# Fitting a nanobody to the pyocin activator PrtN

The starting design is a 124-residue nanobody that sits against a helix and a nearby loop of its target, the bacterial pyocin activator protein PrtN. Nothing here has been measured at the bench: every structure and every outcome is a computer prediction.

Target sequence: MNKTELMLLMKYESPIVPLEKICEAYFGCSKNTAKQKAKSGTLPVPAFRLGKSQKLPWMINIQDLASFIEKNSSEAKREWVGTISQ

Starting nanobody: QVQLVESGGGLVQAGGSLTLSCVASGRTSIIAAVGWFRQAPGKEREFVAAILWIGGSTNYADSVKGRFTISRDDAKNTVYLQMNSLKPEETAVYYCAAGRFASLRRDESAYDYWGQGTQVTVSS

Here is the predicted structure of the unmutated complex.
């Protein structure tokens, strides 16, 4: 378990988190837009429900969210260093 | 913004095995799914397999289930297609494709970036 995943688990105290709670901060979209993207499969990470009911919220796996953060952060850091070094 | 390069193609006997590689470069953080497609001479390009970059879920064409395995190596930004028990009708150019959404769709419109392809020839 990497540091990012650990910190997310400490913050949310669960292996999964409601999409609507994190979509603005991590995906830059409103709750309604995030729900539409989850239904159409157009989010950058997998979203799921814990059953077949459409009343159940869309959820994101904390491990997947951590992977998303690390991948984007690593690429941004490379671009930052490359711009300054050149 | 994303470049995909396939490798590992070649000539193999029927019943043999081959592993294809697809190395991604550029803005790879926007890649959410990677798929393999193939195009035999005179035929339409068809779906083979796909994998989510995050989460690792997979989807396979019915004709290759149990014989082909798609996998990824995050550290190398590489996706592999292990092909076992190859048949002569699987002779084709194999293409790697990447999409920006976490979707295992089989249609080409779901994939925004494409490699140049690698030839696989299966002799009888």
């Amino acid at each position: 378990m990497n540091k990012t995943e650990l910190m997310l688990l400490m913050k949310y105290e669960s292996p999964i988190v409601p999409l609507e709670k994190i979509c603005e901060a991590y995906f830059g979209c409103s709750k309604n837009t995030a729900k539409q993207k989850a239904k159409s499969g157009t989010l950058p990470v997998p979203a799921f429900r814990l059953g077949k009911s459409q009343k159940l919220p869309w959820m994101i796996n904390i491990q997947d969210l951590a992977s998303f953060i690390e991948k984007n952060s690593s690429e941004a850091k490379r671009e930052w260093v490359g711009t300054i070094s050149q | 913004q994303v470049q995909l390069v396939e490798s590992g193609g070649g000539l193999v006997q029927a019943g043999g095995s081959l592993t294809l590689s697809c190395v991604a470069s550029g803005r790879t953080s926007i890649i959410a799914a990677v798929g393999w497609f193939r195009q035999a001479p005179g035929k339409e390009r068809e779906f083979v397999a796909a994998i989510l970059w995050i989460g690792g879920s997979t989807n396979y064409a019915d004709s290759v289930k149990g014989r082909f395995t798609i996998s990824r190596d995050d550290a190398k930004n590489t996706v592999y297609l292990q092909m076992n028990s190859l048949k002569p009708e699987e002779t084709a150019v194999y293409y790697c494709a990447a999409g920006r959404f976490a979707s295992l769709r089989r249609d080409e419109s779901a994939y925004d970036y494409w490699g140049q392809g690698t030839q696989v020839t299966v002799s009888s």

Residues are numbered sequentially along each chain, without an antibody numbering scheme. On the target's helix, the nanobody's Ser29 (CDR1) rests against Lys71, Asn72 and Glu75, while its Arg27 forms a salt bridge with Glu79. In CDR2, Trp53 lies along the target's Lys71, and Ile54 sits among Val45, Asp64, Ser67 and Phe68.

The target's loop is held by the nanobody's Ala32 at Pro44, Leu52 at Pro46 and, in CDR3, Phe101 at Thr42. Beside it, Ala102 touches the target's Val45 and Pro46 and shares a backbone hydrogen bond with Leu43. Each design below is built on the current lead, initially this one, and compared with it.

## Where the CDRs meet the loop and helix

The design p.Gly26Gln/p.Ser29Thr/p.Leu52Ile/p.Ala102Arg is predicted to be deleterious. It has no reliable docked position, so its new contacts are unknown. Replacing little Ala102 with a long, charged arginine could crowd the target's Val45 and Pro46, but the other edits may matter as much. The starting design stays in front.

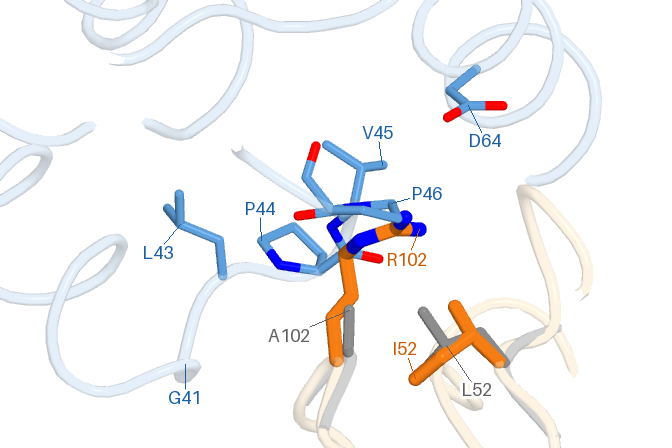
The edits p.Ala102Arg and p.Leu52Ile laid onto the earlier pose, with old side chains in gray, new ones in orange and target residues, including Leu43, Val45 and Pro46, in blue. In every panel, a dashed line is a polar contact in that particular model; the text goes by what most predictions agree on, which may be fewer bonds.

With p.Ile54Phe, predicted affinity increases sharply. Isoleucine touched the target's Val45, Asp64, Ser67 and Phe68; phenylalanine keeps Ser67 and Phe68 and trades the others for Lys71. A flat ring plausibly suits both the aromatic Phe68 and the lysine's hydrocarbon stem. The nanobody's framework residue Asp74 also gains a salt bridge with Lys71. This design becomes the current lead.

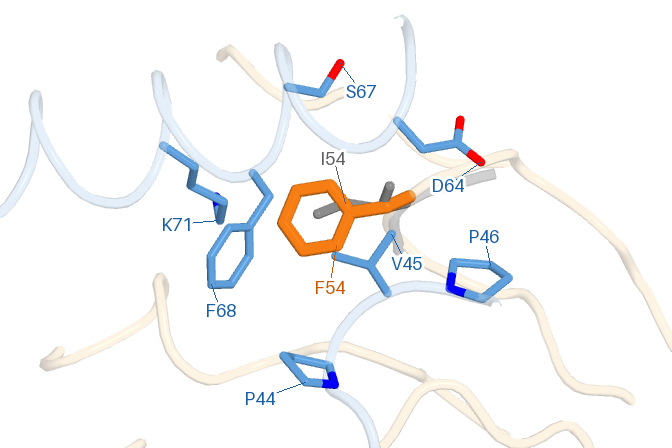
The edit p.Ile54Phe beside the target's Ser67, Phe68 and Lys71.

The combination p.Ala32Ser/p.Leu52Asn/p.Gly55Ser/p.Arg100Ile is expected to hurt badly and is dropped. No dependable complex emerges. In the current lead, Ala32 and Leu52 cover the target's Pro44 and Pro46, and Gly55 hydrogen-bonds through its backbone to Asp64. Polar groups may be a poor match for the proline rings, though no edit can be blamed individually.

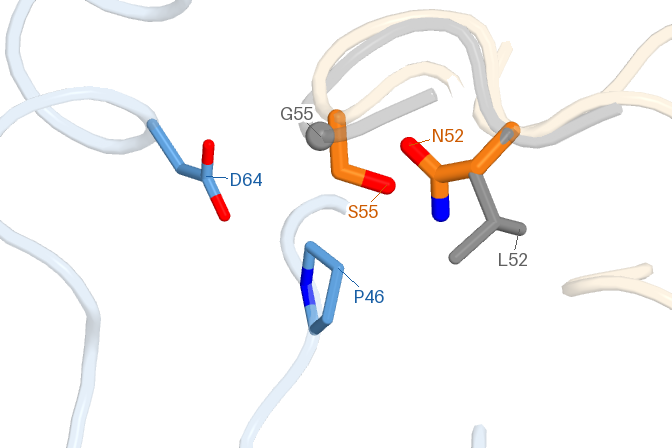
The edits p.Leu52Asn and p.Gly55Ser placed on the earlier pose, near the target's Pro46 and Asp64.

Predicted affinity is also much lower for p.Ser29Asn/p.Phe54Gln/p.Arg100Tyr/p.Phe101Thr, whose placement is uncertain. It removes the rings that face the target's Phe68 and Thr42, along with Ser29, which in the current lead hydrogen-bonds to Glu75. Any of these losses could contribute, and none of the edits is kept.

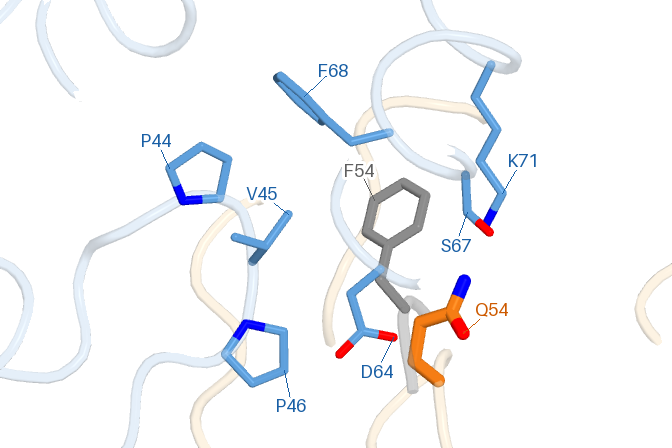
The edit p.Phe54Gln with the target's Ser67, Phe68 and Lys71.

On its own, p.Phe54Trp is predicted to be severely damaging, so phenylalanine stays. The model can no longer settle on a binding position. Being aromatic is evidently not enough: tryptophan's fused rings are probably too bulky for the space beside the target's Ser67, Phe68 and Lys71.

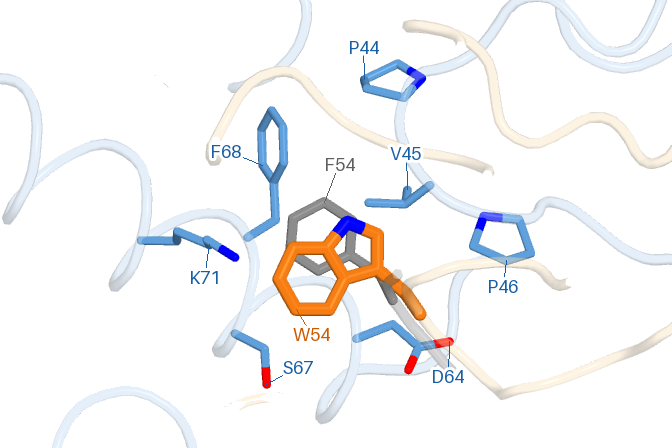
The edit p.Phe54Trp among the target's Val45, Ser67, Phe68 and Lys71.

## Charged residues in CDR3

The edit p.Arg105Lys is predicted to be neutral. Neither side chain makes a lasting contact with the target, and the positive charge is preserved. The current lead keeps its arginine.

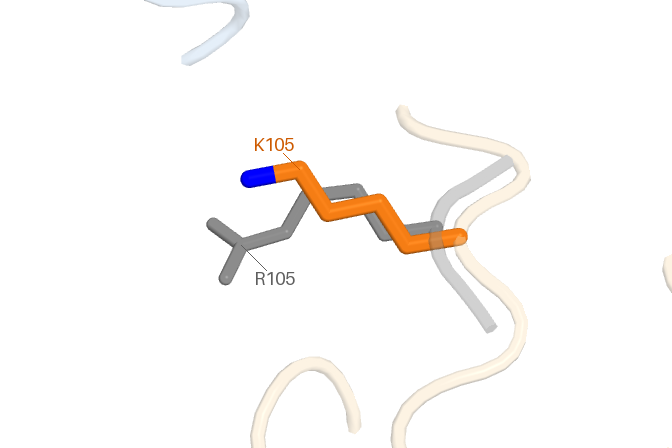
The edit p.Arg105Lys, with no target residue close enough to draw.

For p.Glu108Ala, predicted affinity is essentially unchanged. A negative charge disappears, but neither glutamate nor alanine engages the target consistently, which likely explains the indifference. This edit is not carried forward either.

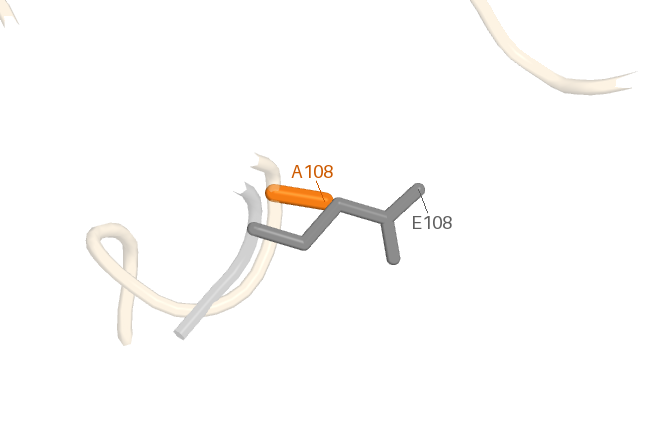
The edit p.Glu108Ala, with no target residue in range.

## CDR2 and its neighbors

Predicted affinity decreases with p.Trp53Tyr, and tryptophan is retained. Both rings lie against the target's Lys71, so the contacts alone do not explain the drop. Tryptophan's broader face may simply cover the lysine's stem better.

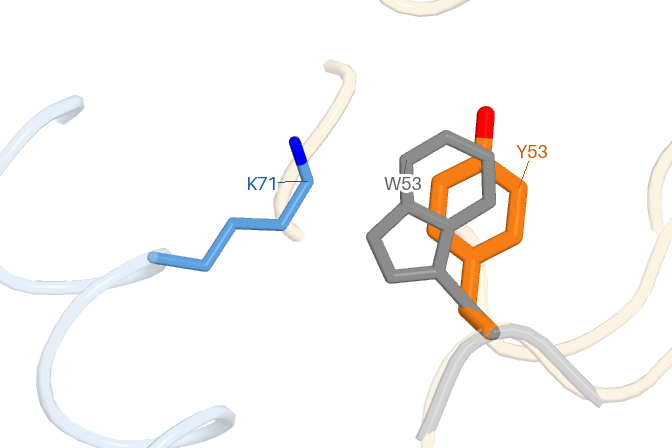
The edit p.Trp53Tyr next to the target's Lys71.

The design p.Ala32Gly/p.Phe54Val/p.Arg100Tyr/p.Ser103Ala is predicted to be strongly deleterious and is set aside. It cannot be docked convincingly. Arg100 and Ser103 only grazed the target, whereas Ala32 and Phe54 lay against Pro44 and the helix. Shrinking that pair may leave gaps, although the effects cannot be separated.

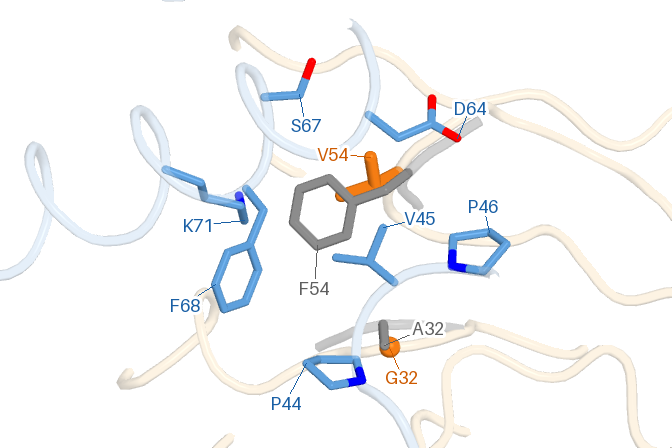
The edits p.Phe54Val and p.Ala32Gly overlaid on the earlier pose, with the target's Pro44, Phe68 and Lys71.

Next comes p.Leu52Val, which is predicted to be beneficial. Valine touches the target's Pro46 just as leucine did, so the gain is not visible in the contacts. A shorter, more rigid nonpolar side chain might fit the proline more neatly. Val52 joins Phe54 in the current lead.

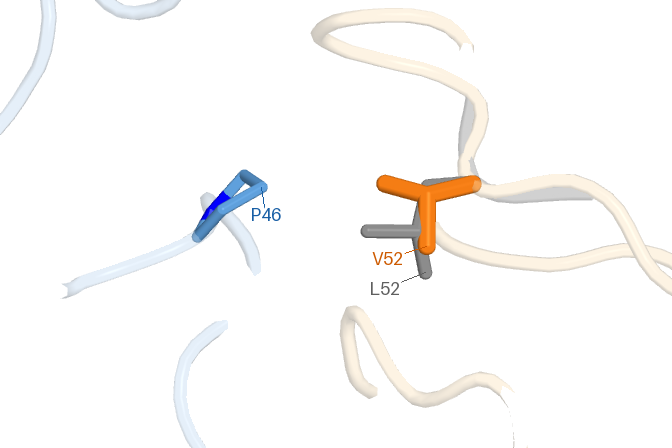
The edit p.Leu52Val against the target's Pro46.

## The rings facing Thr42 and Phe68

The edit p.Phe101Tyr is predicted to be tolerated, with no clear gain. Tyrosine keeps phenylalanine's contact with the target's Thr42 and also reaches Leu43. This spot appears to accept a hydroxyl without rewarding it, and the current lead is unchanged.

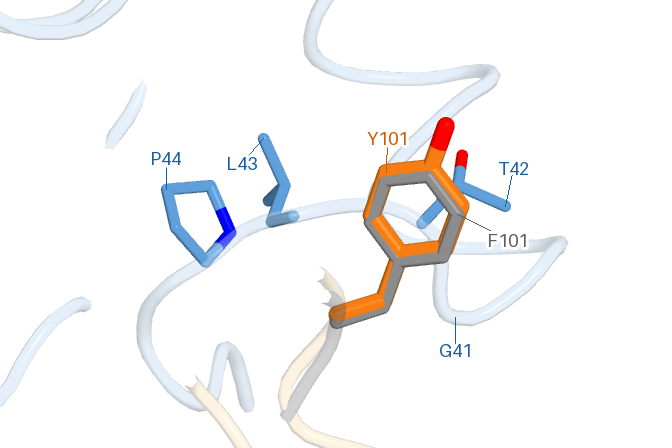
The edit p.Phe101Tyr beside the target's Thr42 and Leu43.

Together, p.Phe54Tyr/p.Arg100Lys/p.Phe101Tyr/p.Asp112Glu are predicted to be advantageous. Tyr54 keeps the contacts with the target's Ser67, Phe68 and Lys71 and adds Asp64, where its hydroxyl could suit the polar surroundings. Tyr101 stays on Thr42, Lys100 skims Pro44 as arginine did, and position 112 remains off the interface. Tyr54 is a tempting explanation, but it is not tested alone. All four edits pass into the current lead.

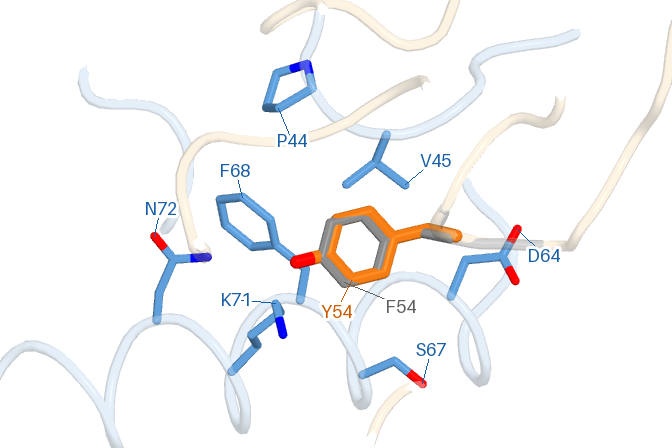
The edit p.Phe54Tyr with the target's Asp64, Ser67, Phe68 and Lys71.

With p.Ala32Ser/p.Tyr54Ile/p.Gly55Lys/p.Tyr101Leu, predicted affinity falls steeply, and the edits are discarded. No trustworthy arrangement is found. The rings at the target's Phe68 and Thr42 are gone, and lysine may distort the backbone where Gly55 bonded to Asp64. The starting design docked with Ile54, so the other edits probably contribute.

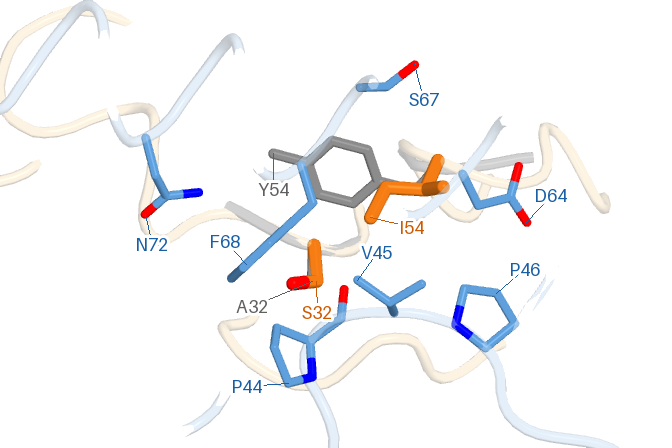
The edits p.Tyr54Ile and p.Ala32Ser set onto the earlier pose, near the target's Pro44, Asp64 and Phe68.

The design p.Ala32Gly/p.Tyr54Leu/p.Gly55Val/p.Ser103Ile is expected to hurt substantially, leaving the current lead in place. Its docking is unresolved. Ala32 loses its methyl group beside the target's Pro44, and position 54 loses its ring. Branched valine also tolerates far fewer backbone shapes than glycine, which could disrupt the bond to Asp64.

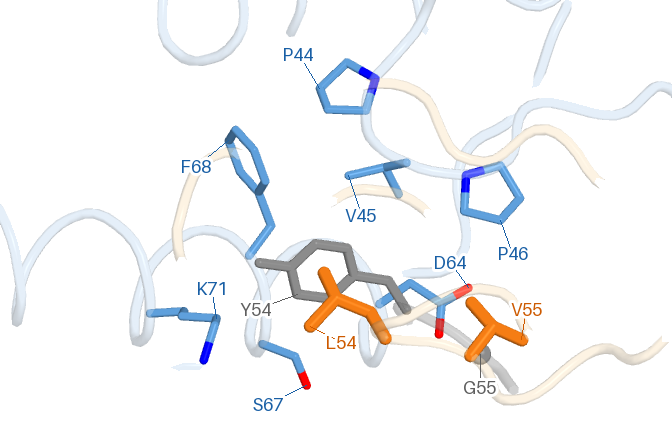
The edits p.Tyr54Leu and p.Gly55Val superimposed on the earlier pose, by the target's Asp64, Ser67 and Phe68.

For p.Tyr54Gln alone, predicted affinity is far lower, so tyrosine stays. Glutamine still touches the target's Asp64, Ser67 and Phe68, and even hydrogen-bonds to Ser67. However, it loses Lys71, and so does the nanobody's Trp53. The new hydrogen bond apparently cannot make up for the missing ring and the lost cover over that lysine.

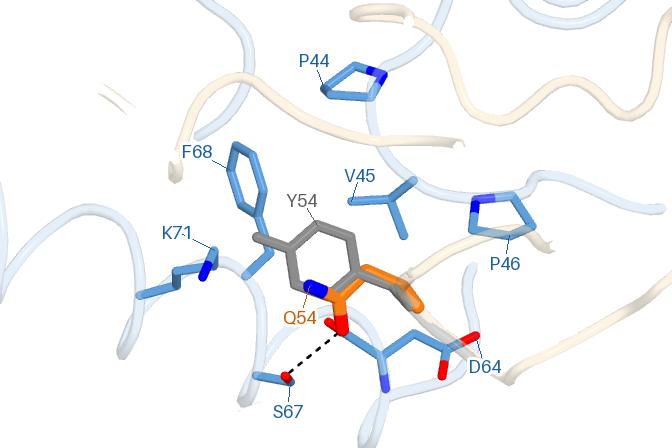
The edit p.Tyr54Gln among the target's Asp64, Ser67, Phe68 and Lys71.

The combination p.Val52Asn/p.Tyr54Ile/p.Tyr101Phe/p.Glu108Ala is predicted to be highly damaging and is not adopted. It yields no well-defined complex. Phe101 and Ala108 each made little difference earlier, so suspicion falls on a polar asparagine facing the target's Pro46 and on the missing ring beside Phe68.

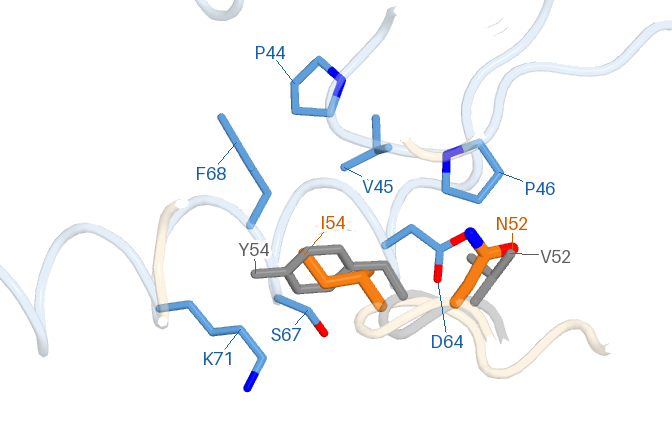
The edits p.Tyr54Ile and p.Val52Asn near the target's Pro46, Ser67 and Phe68.

## The interface as a whole

The best design differs from the start by p.Leu52Val/p.Ile54Tyr/p.Arg100Lys/p.Phe101Tyr/p.Asp112Glu. Its predicted affinity is far higher, and its interface is modelled with confidence.

Final nanobody: QVQLVESGGGLVQAGGSLTLSCVASGRTSIIAAVGWFRQAPGKEREFVAAIVWYGGSTNYADSVKGRFTISRDDAKNTVYLQMNSLKPEETAVYYCAAGKYASLRRDESAYEYWGQGTQVTVSS

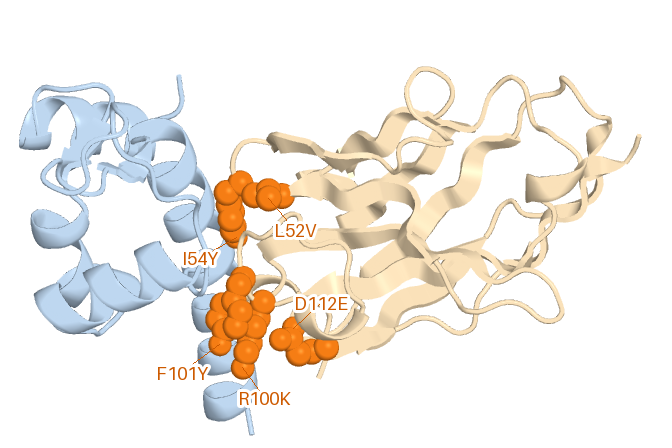
The final complex, with the target in pale blue, the nanobody in pale orange and the side chains that differ from the start as orange spheres.

Above all, the predictions favor a single aromatic ring, phenylalanine or tyrosine, at nanobody position 54, against the target's Ser67, Phe68 and Lys71. That lysine is a hub: it also meets the nanobody's Trp53, a salt bridge from Asp74 and a hydrogen bond from Asn77. Nearby, the nanobody's Thr28 and Ser29 hydrogen-bond to Glu75, and the Gly55 backbone to Asp64.

Along the target's loop, the predictions favor compact nonpolar residues, with Val52 on Pro46, Ala32 on Pro44 and Ala102 pairing its backbone with Leu43. Either phenylalanine or tyrosine serves at position 101 over Thr42, and the edits tried at 105 and 108 matter little.

The predictions argue against tryptophan, glutamine or a return to isoleucine at 54, and against tyrosine at 53. Replacing Ser29, Ala32, Gly55 or Ala102, or putting asparagine at 52, also looks risky, though that evidence comes only from designs with several edits.